The target is a PadR N-terminal domain-containing transcription regulator from Corynebacterium: MYDITINHGPADDCCGGYGGHGHRRRRRMHGRHGYHGHHGGHGRRGRGRGGRAGRGDLRQVILVLLADEPMHGYQLISEIDERTEGAWTPSPGGIYPNLSLLEDEGLITMSVEEGRKLATLTAEGRARVEANPGWAGILDDYRERSDEDPRGRYGRAFRELKEAVREAGVDKQEEVAEIIAAAAERIRGL

The starting design is a 63-residue minibinder: SNPYFADFLDLEEKFREEQGPGYDRNPLYGAFNDYLQEKHGLSFSEAAAIIPEIEAEFEAYLQ

The predicted pose of the binder on its target:
């Protein structure tokens, strides 16, 4: 049986600060102190490349979450978003390739449950989590760092606003416009 | 453009029709990964590798 589970979540875009969305256009323009999610070999030197430790963080968090229970890829996205209070919402385009890599490494298996693929930690995956107890703190680090960074809170707030606008629908667009205009006026008064 | 994007849009329309305009998109991408495997014979890893391109194309489409 095909069953689509829907939770009313604000999962339209990731947190602001990456290219493409959350902003109109921001591209990767500055790599200068984008160490915040970058790599390169200076500052917060990463151990890999790619989003620096970013992809390593996602793999590690996936394994930590699966040590608690098996999950679908979409549940992993929701869980990370919830535990970081919106500071980090991985995208499907990040989650699925990482699940594929973890399966290729023998750390998880993917099986069908209720018509969807469910990820389950293997014995080797569990051993890897147990050998790295510091991984359990990664989600808290993202939440705490974002609380101190206004850009992270702006990104979450805008994402929530965009989702609320979409959920309101076209029937409410005049009321939504009035709310947004009032917010803009209040911001200008600061 | 990705050759599977039209199939993705068909699946997205089905989700939106069944669940309303505020539906959660994350299960959609999981369902599309399964669709690629069932209908096009891709392995999980082949289908998973397509998801980033589909996501990027869909986000551009929504602009």
């Amino acid at each position: 049986m095909y069953d689509i589970t829907i939770n009313h979540g604000p999962a339209d875009d990731c947190c602001g600060g990456y290219g493409g969305h959350g902003h109109r256009r921001r591209r990767r323009m500055h790599g200068r102190h984008g160490y915040h999610g970058h790599h390169g070999g200076h500052g917060r030197r990463g151990r890999g490349r790619g989003g620096r430790a970013g992809r390593g963080d996602l793999r590690q968090v996936i394994l930590v979450l699966l040590a608690d229970e098996p999950m679908h890829g979409y549940q992993l996205i929701s869980e990370i978003d919830e535990r970081t209070e919106g500071a980090w919402t991985p995208s499907p385009g990040g989650i699925y390739p990482n699940l594929s890599l973890l399966e290729d490494e023998g750390l998880i298996t993917m099986s069908v449950e209720e018509g969807r693929k469910l990820a389950t930690l293997t014995a080797e995956g569990r051993a890897r989590v147990e050998a790295n107890p510091g991984w359990a703190g990664i989600l808290d680090d993202y939440r705490e760092r974002s609380d101190e960074d206004p850009r992270g809170r702006y990104g979450r707030a805008f994402r929530e606003l965009k989702e609320a606008v979409r959920e309101a629908g076209v029937d409410k667009q005049e009321e939504v416009a009035e709310i947004i205009a009032a917010a803009a006026e209040r911001i200008r008064g600061l | 453009s990705n050759p599977y994007f039209a199939d993705f849009l068909d699946l997205e329309e089905k989700f939106r029709e069944e669940q309303g305009p505020g539906y959660d998109r994350n299960p959609l991408y999981g369902a599309f990964n399964d669709y690629l495997q069932e209908k096009h014979g891709l392995s999980f890893s082949e289908a998973a590798a397509i998801i980033p391109e589909i996501e990027a194309e869909f986000e551009a489409y929504l602009q």

The site is largely helical. Target residues Y74, I77, P92, G93, Y96, P97, L99 and S100 lie in helices, with S91 in a loop and M110 and K117 on strands. The binder meets this surface with its second and third helices.

Each step makes one swap in the parent, the best design up to that point. Every structure and every effect on binding here comes from computer prediction, and none has been measured.

Step 1 is S45L, in helix 3, where the binder's serine only grazes target S100. The variant is predicted to bind more weakly. It has no reliable placement on the target, perhaps because leucine is too bulky or too greasy for this polar spot.

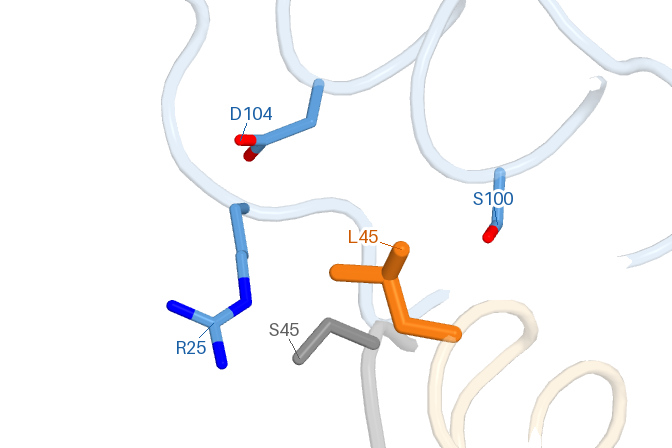
S45L beside target R25, S100 and D104, with the old side chain in gray, the new one in orange and target residues in blue. Only one of the repeated predictions is pictured each time, with dashes for its possible hydrogen bonds; the text goes by what most predictions agree on, which may be fewer bonds.

Step 2, D24S, changes a loop aspartate that brushes target I6. The swap is predicted to destabilize the complex. No dependable binding arrangement emerges, and so faint an original contact does not explain why.

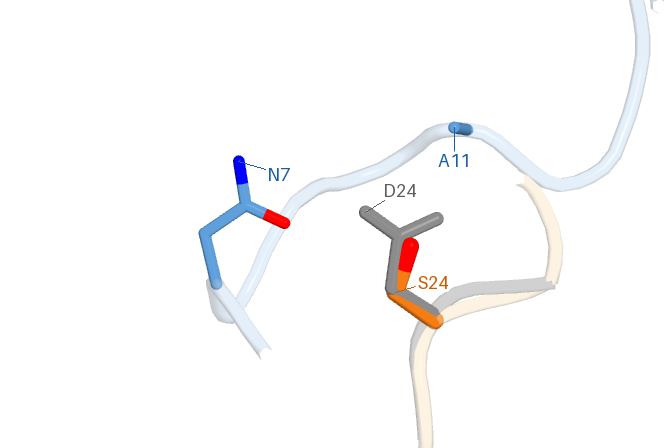
D24S laid onto the parent's pose, near target N7 and A11.

Step 3 is N26E, at a helix 2 asparagine that rests against target Y74 and I77. This is expected to reduce affinity. The binder's position becomes uncertain, possibly because a charged carboxylate is costly to hold against an aromatic ring and a hydrocarbon side chain.

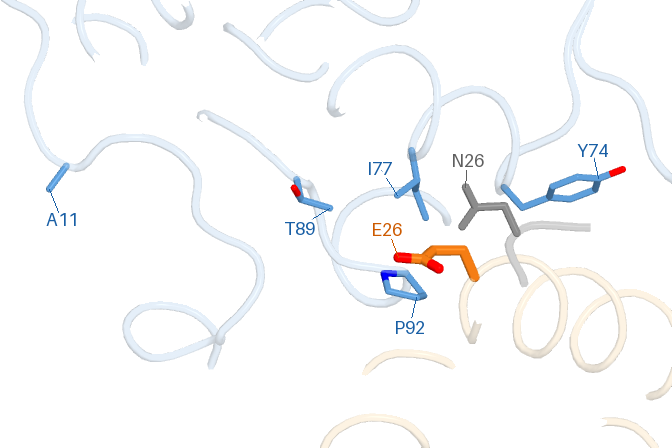
N26E with target residues including Y74, I77 and P92.

Step 4, N33L, replaces a helix 2 asparagine that just reaches target Y96. The result is predicted to bind far more tightly and becomes the parent. Leucine settles against Y96, and the binder shifts, giving up the hydrogen bond from its Q37 to target K117 and the contact between its F44 and Y96. Covering the tyrosine ring with a nonpolar side chain probably outweighs those losses.

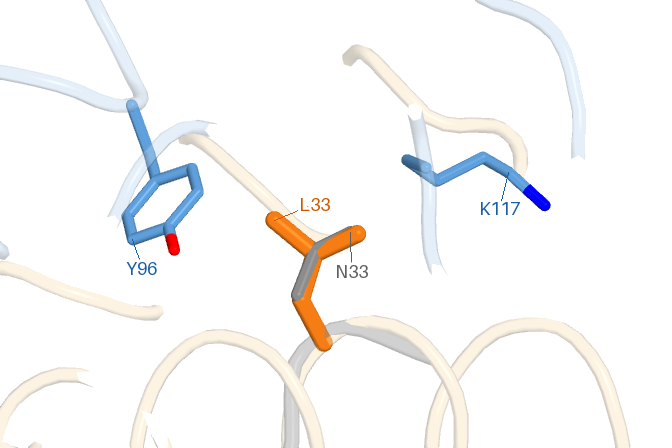
N33L beside target Y96 and K117, with the old binder laid onto the new pose.

Step 5 is S45N. In the new parent, this serine donates or accepts a hydrogen bond at target S100. The swap is predicted to be deleterious. Asparagine hydrogen-bonds to target D104 as well as S100, but the binder moves. Taken with S45L, this suggests that small size matters more here than extra polar contacts.

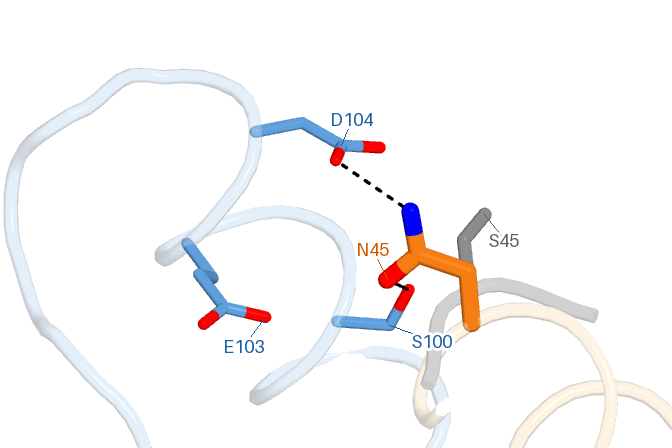
S45N next to target S100, E103 and D104.

Step 6, I51R, changes a helix 3 isoleucine lying against target P92 and Y96. The variant is predicted to bind worse. It docks differently, and the arginine finds no lasting partner. The proline and tyrosine rings likely suit a compact hydrocarbon better than a long side chain whose charged tip prefers water.

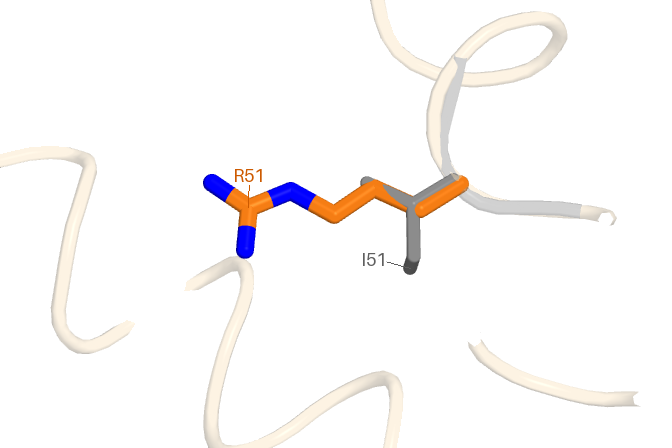
I51R with the old binder laid onto the new pose and no target residue close enough to draw.

Step 7 is E55K. This helix 3 glutamate hydrogen-bonds to target S91 and the backbone of target G93. Reversing its charge is predicted to destabilize the complex. The binder takes up a different position, with the lysine making no consistent contact. A likely cause is that lysine's ammonium group cannot accept hydrogen bonds as a carboxylate does.

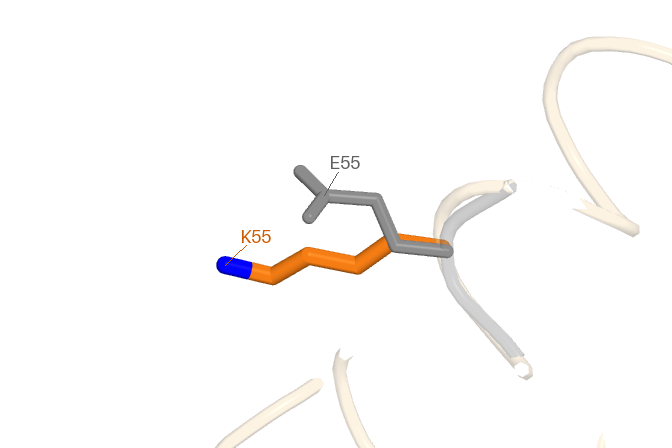
E55K with the old binder overlaid on the new pose and no target residue in drawing range.

Step 8, R25W, alters a binder arginine in helix 2 that has no persistent contact with the target. It is expected to reduce affinity. The binder shifts, but tryptophan gains no stable partner either, so the contacts leave this result unexplained.

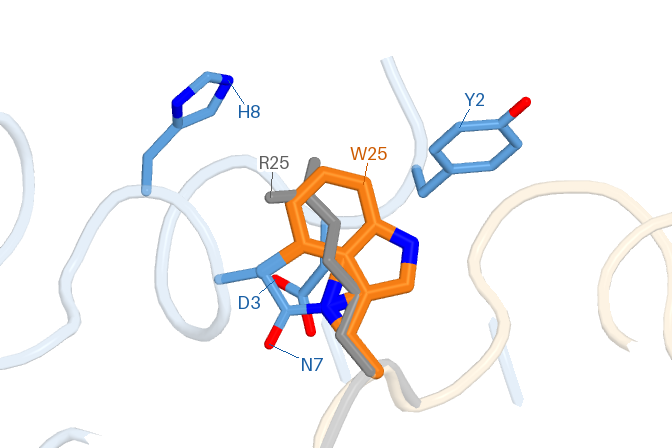
R25W near target Y2, D3, N7 and H8, with the old binder laid onto the new pose.

Step 9 is F44W, at a helix 3 phenylalanine nestled against target L99, S100 and M110. This version is predicted to bind more weakly. Tryptophan touches target Y96, L99, M110 and K117 and hydrogen-bonds to E103, yet the binder moves and its P27 loses its packing against target Y74. The larger ring may gain local contacts at the expense of the fit elsewhere.

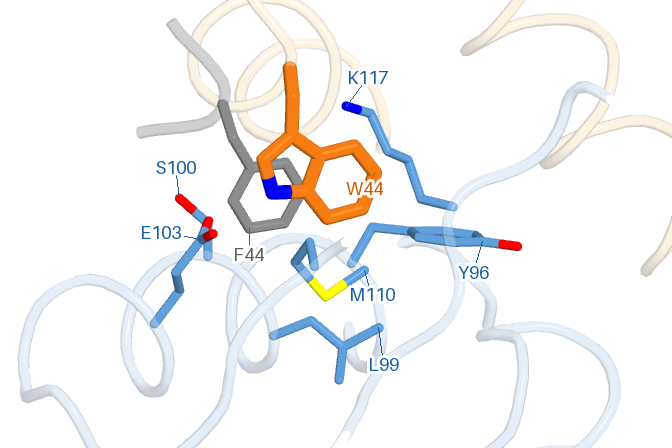
F44W among target Y96, L99, S100, E103, M110 and K117.

Step 10, L33R, replaces the leucine that sits against target Y96. The swap is predicted to be strongly deleterious. No convincing complex forms in the prediction. Arginine probably sacrifices the nonpolar fit while bringing a positive charge close to target R116 and K117, both positive themselves.

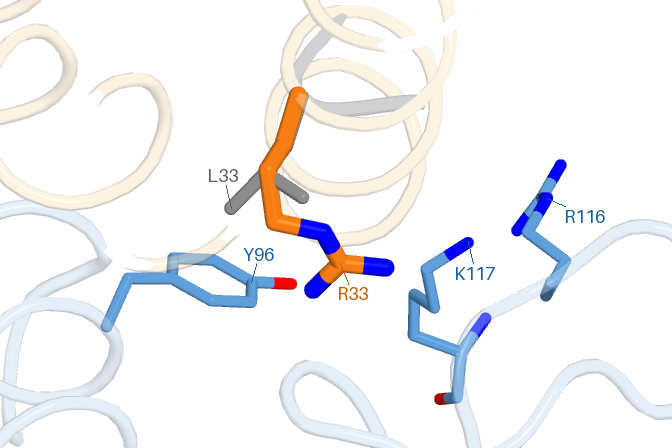
L33R laid onto the parent's pose, beside target Y96, R116 and K117.

Step 11 is G30A, at a helix 2 glycine in glancing contact with target Y96. It is predicted to stabilize the complex, making G30A+N33L the parent. Alanine meets target Y74, and as the binder adjusts, its Q37 regains the hydrogen bond to target K117 while its P27 eases away from Y74. The methyl group may fill a small gap, and alanine also generally favors a helix more than glycine does.

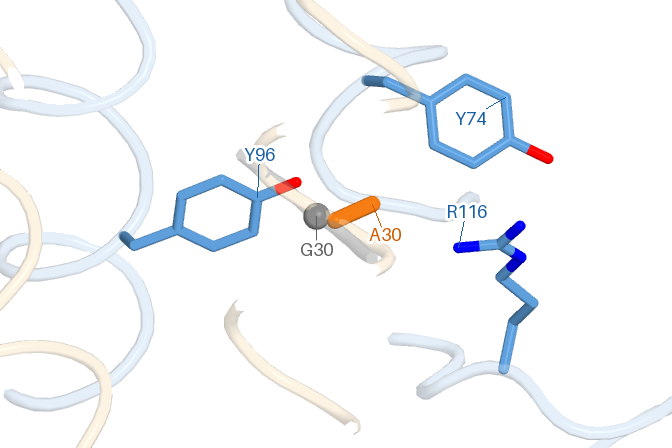
G30A with target Y74, Y96 and R116.

Step 12, P21E, changes a loop proline with no regular partner on the target. The swap is predicted to be neutral and is not kept. Although the binder shifts, glutamate makes no sustained contact either, which fits a position outside the interface.

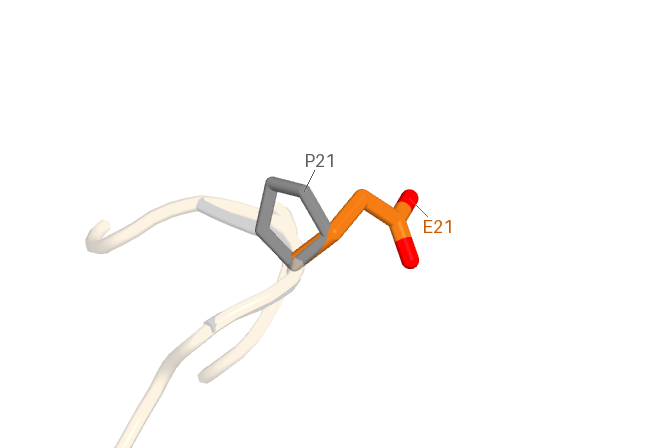
P21E with the old binder laid onto the new pose and no target residue near enough to show.

Step 13 is L33F, again at the leucine resting on target Y96. The variant is predicted to bind worse. Phenylalanine keeps that contact and reaches target K117, but the hydrogen bond between binder S45 and target S100 is lost. Alongside the results for asparagine and arginine, this suggests that position 33 needs leucine's size and shape as well as its nonpolar character.

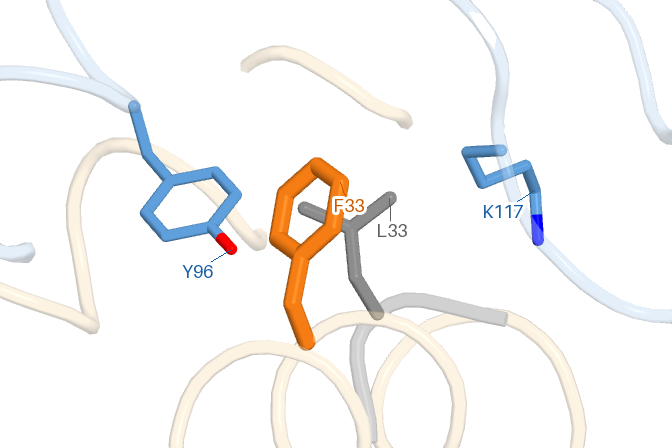
L33F against target Y96 and K117.

Step 14, P27K, replaces a helix 2 proline that now only skims target Y74. The swap is expected to enhance affinity, and P27K+G30A+N33L becomes the parent. The binder shifts, and lysine lies against Y74. Its long, flexible chain may reach the ring more easily, and its charge could interact favorably with the aromatic face, though removing proline's backbone constraint might also contribute.

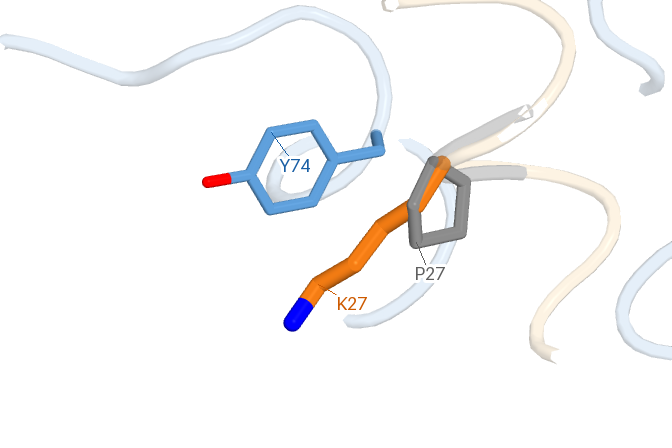
P27K beside target Y74, with the old binder laid onto the new pose.

Step 15 is L62K, near the end of helix 3, where leucine has no enduring contact with the target. Predicted binding is about the same, so the parent stays. The binder's placement changes somewhat, but lysine likewise engages nothing, suggesting that this position contributes little to the interface.

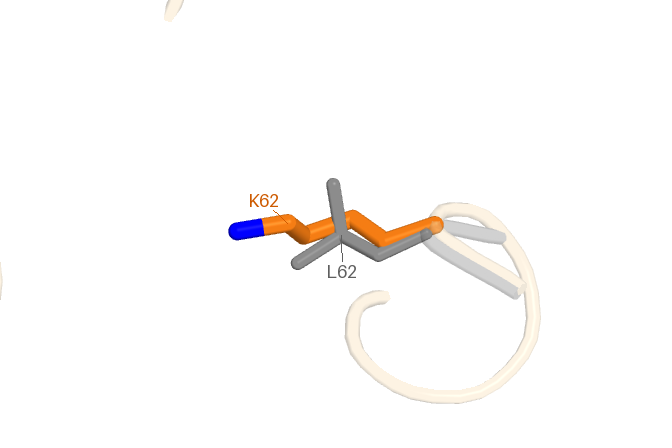
L62K with the old binder overlaid on the new pose and no target residue close enough to appear.

Step 16, E55I, replaces the glutamate that hydrogen-bonds to target S91 and the G93 backbone. This variant is predicted to bind far more weakly. The binder shifts, and isoleucine leans on target P92 but cannot make those hydrogen bonds. As with E55K, the likely problem is the missing acceptor.

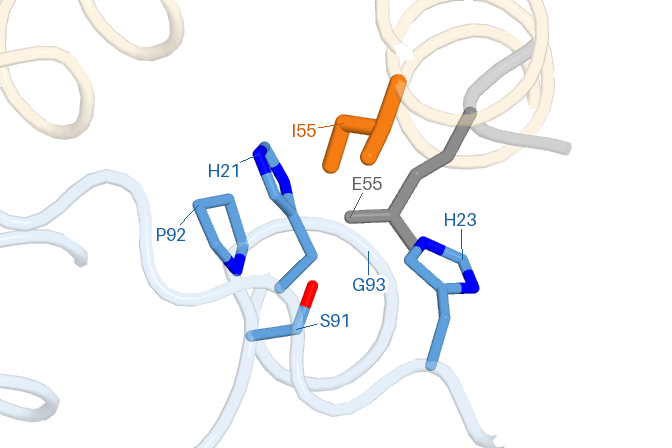
E55I with target residues including S91, P92 and G93.

The best design overall is P27K+G30A+N33L: SNPYFADFLDLEEKFREEQGPGYDRNKLYAAFLDYLQEKHGLSFSEAAAIIPEIEAEFEAYLQ

It is predicted to bind far better than the starting design, and its interface is modelled with confidence. In this complex, binder F44 is back against target Y96, and binder D34 forms a salt bridge with target R116.

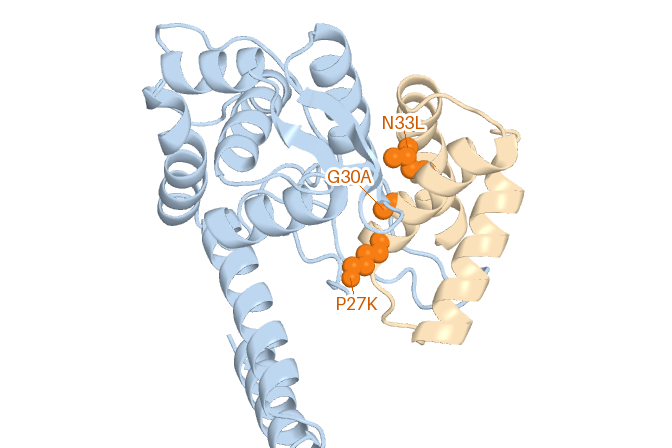
The final complex, with the target in pale blue, the binder in pale orange and side chains that differ from the start as orange spheres.

For this target, the predictions favor a well-fitted nonpolar patch around Y96. Binder L33, F44, A48 and I51 all meet that tyrosine, with F44 extending to target L99 and M110. Nearby, binder Y29 and I51 cover target P92, and binder P52 lies over target G93 and P97. Leucine is the best of the residues tried at position 33, and phenylalanine is preferred to tryptophan at 44. Toward target Y74 and I77, the favored binder residues are an uncharged asparagine at 26, a long lysine at 27 and a small alanine at 30.

Around that patch, the predictions favor specific polar partners: glutamate at binder position 55 for target S91 and the G93 backbone, and a small serine at 45 for target S100. Binder D34 and Q37 pair with target R116 and K117, though no swap tests them. The predictions argue against placing charge at binder positions 26, 33 or 51, going bulkier than L33, F44 or S45, and removing the acceptor at 55. Extra contacts at one position do not guarantee better predicted binding, since the rest of the interface still has to fit.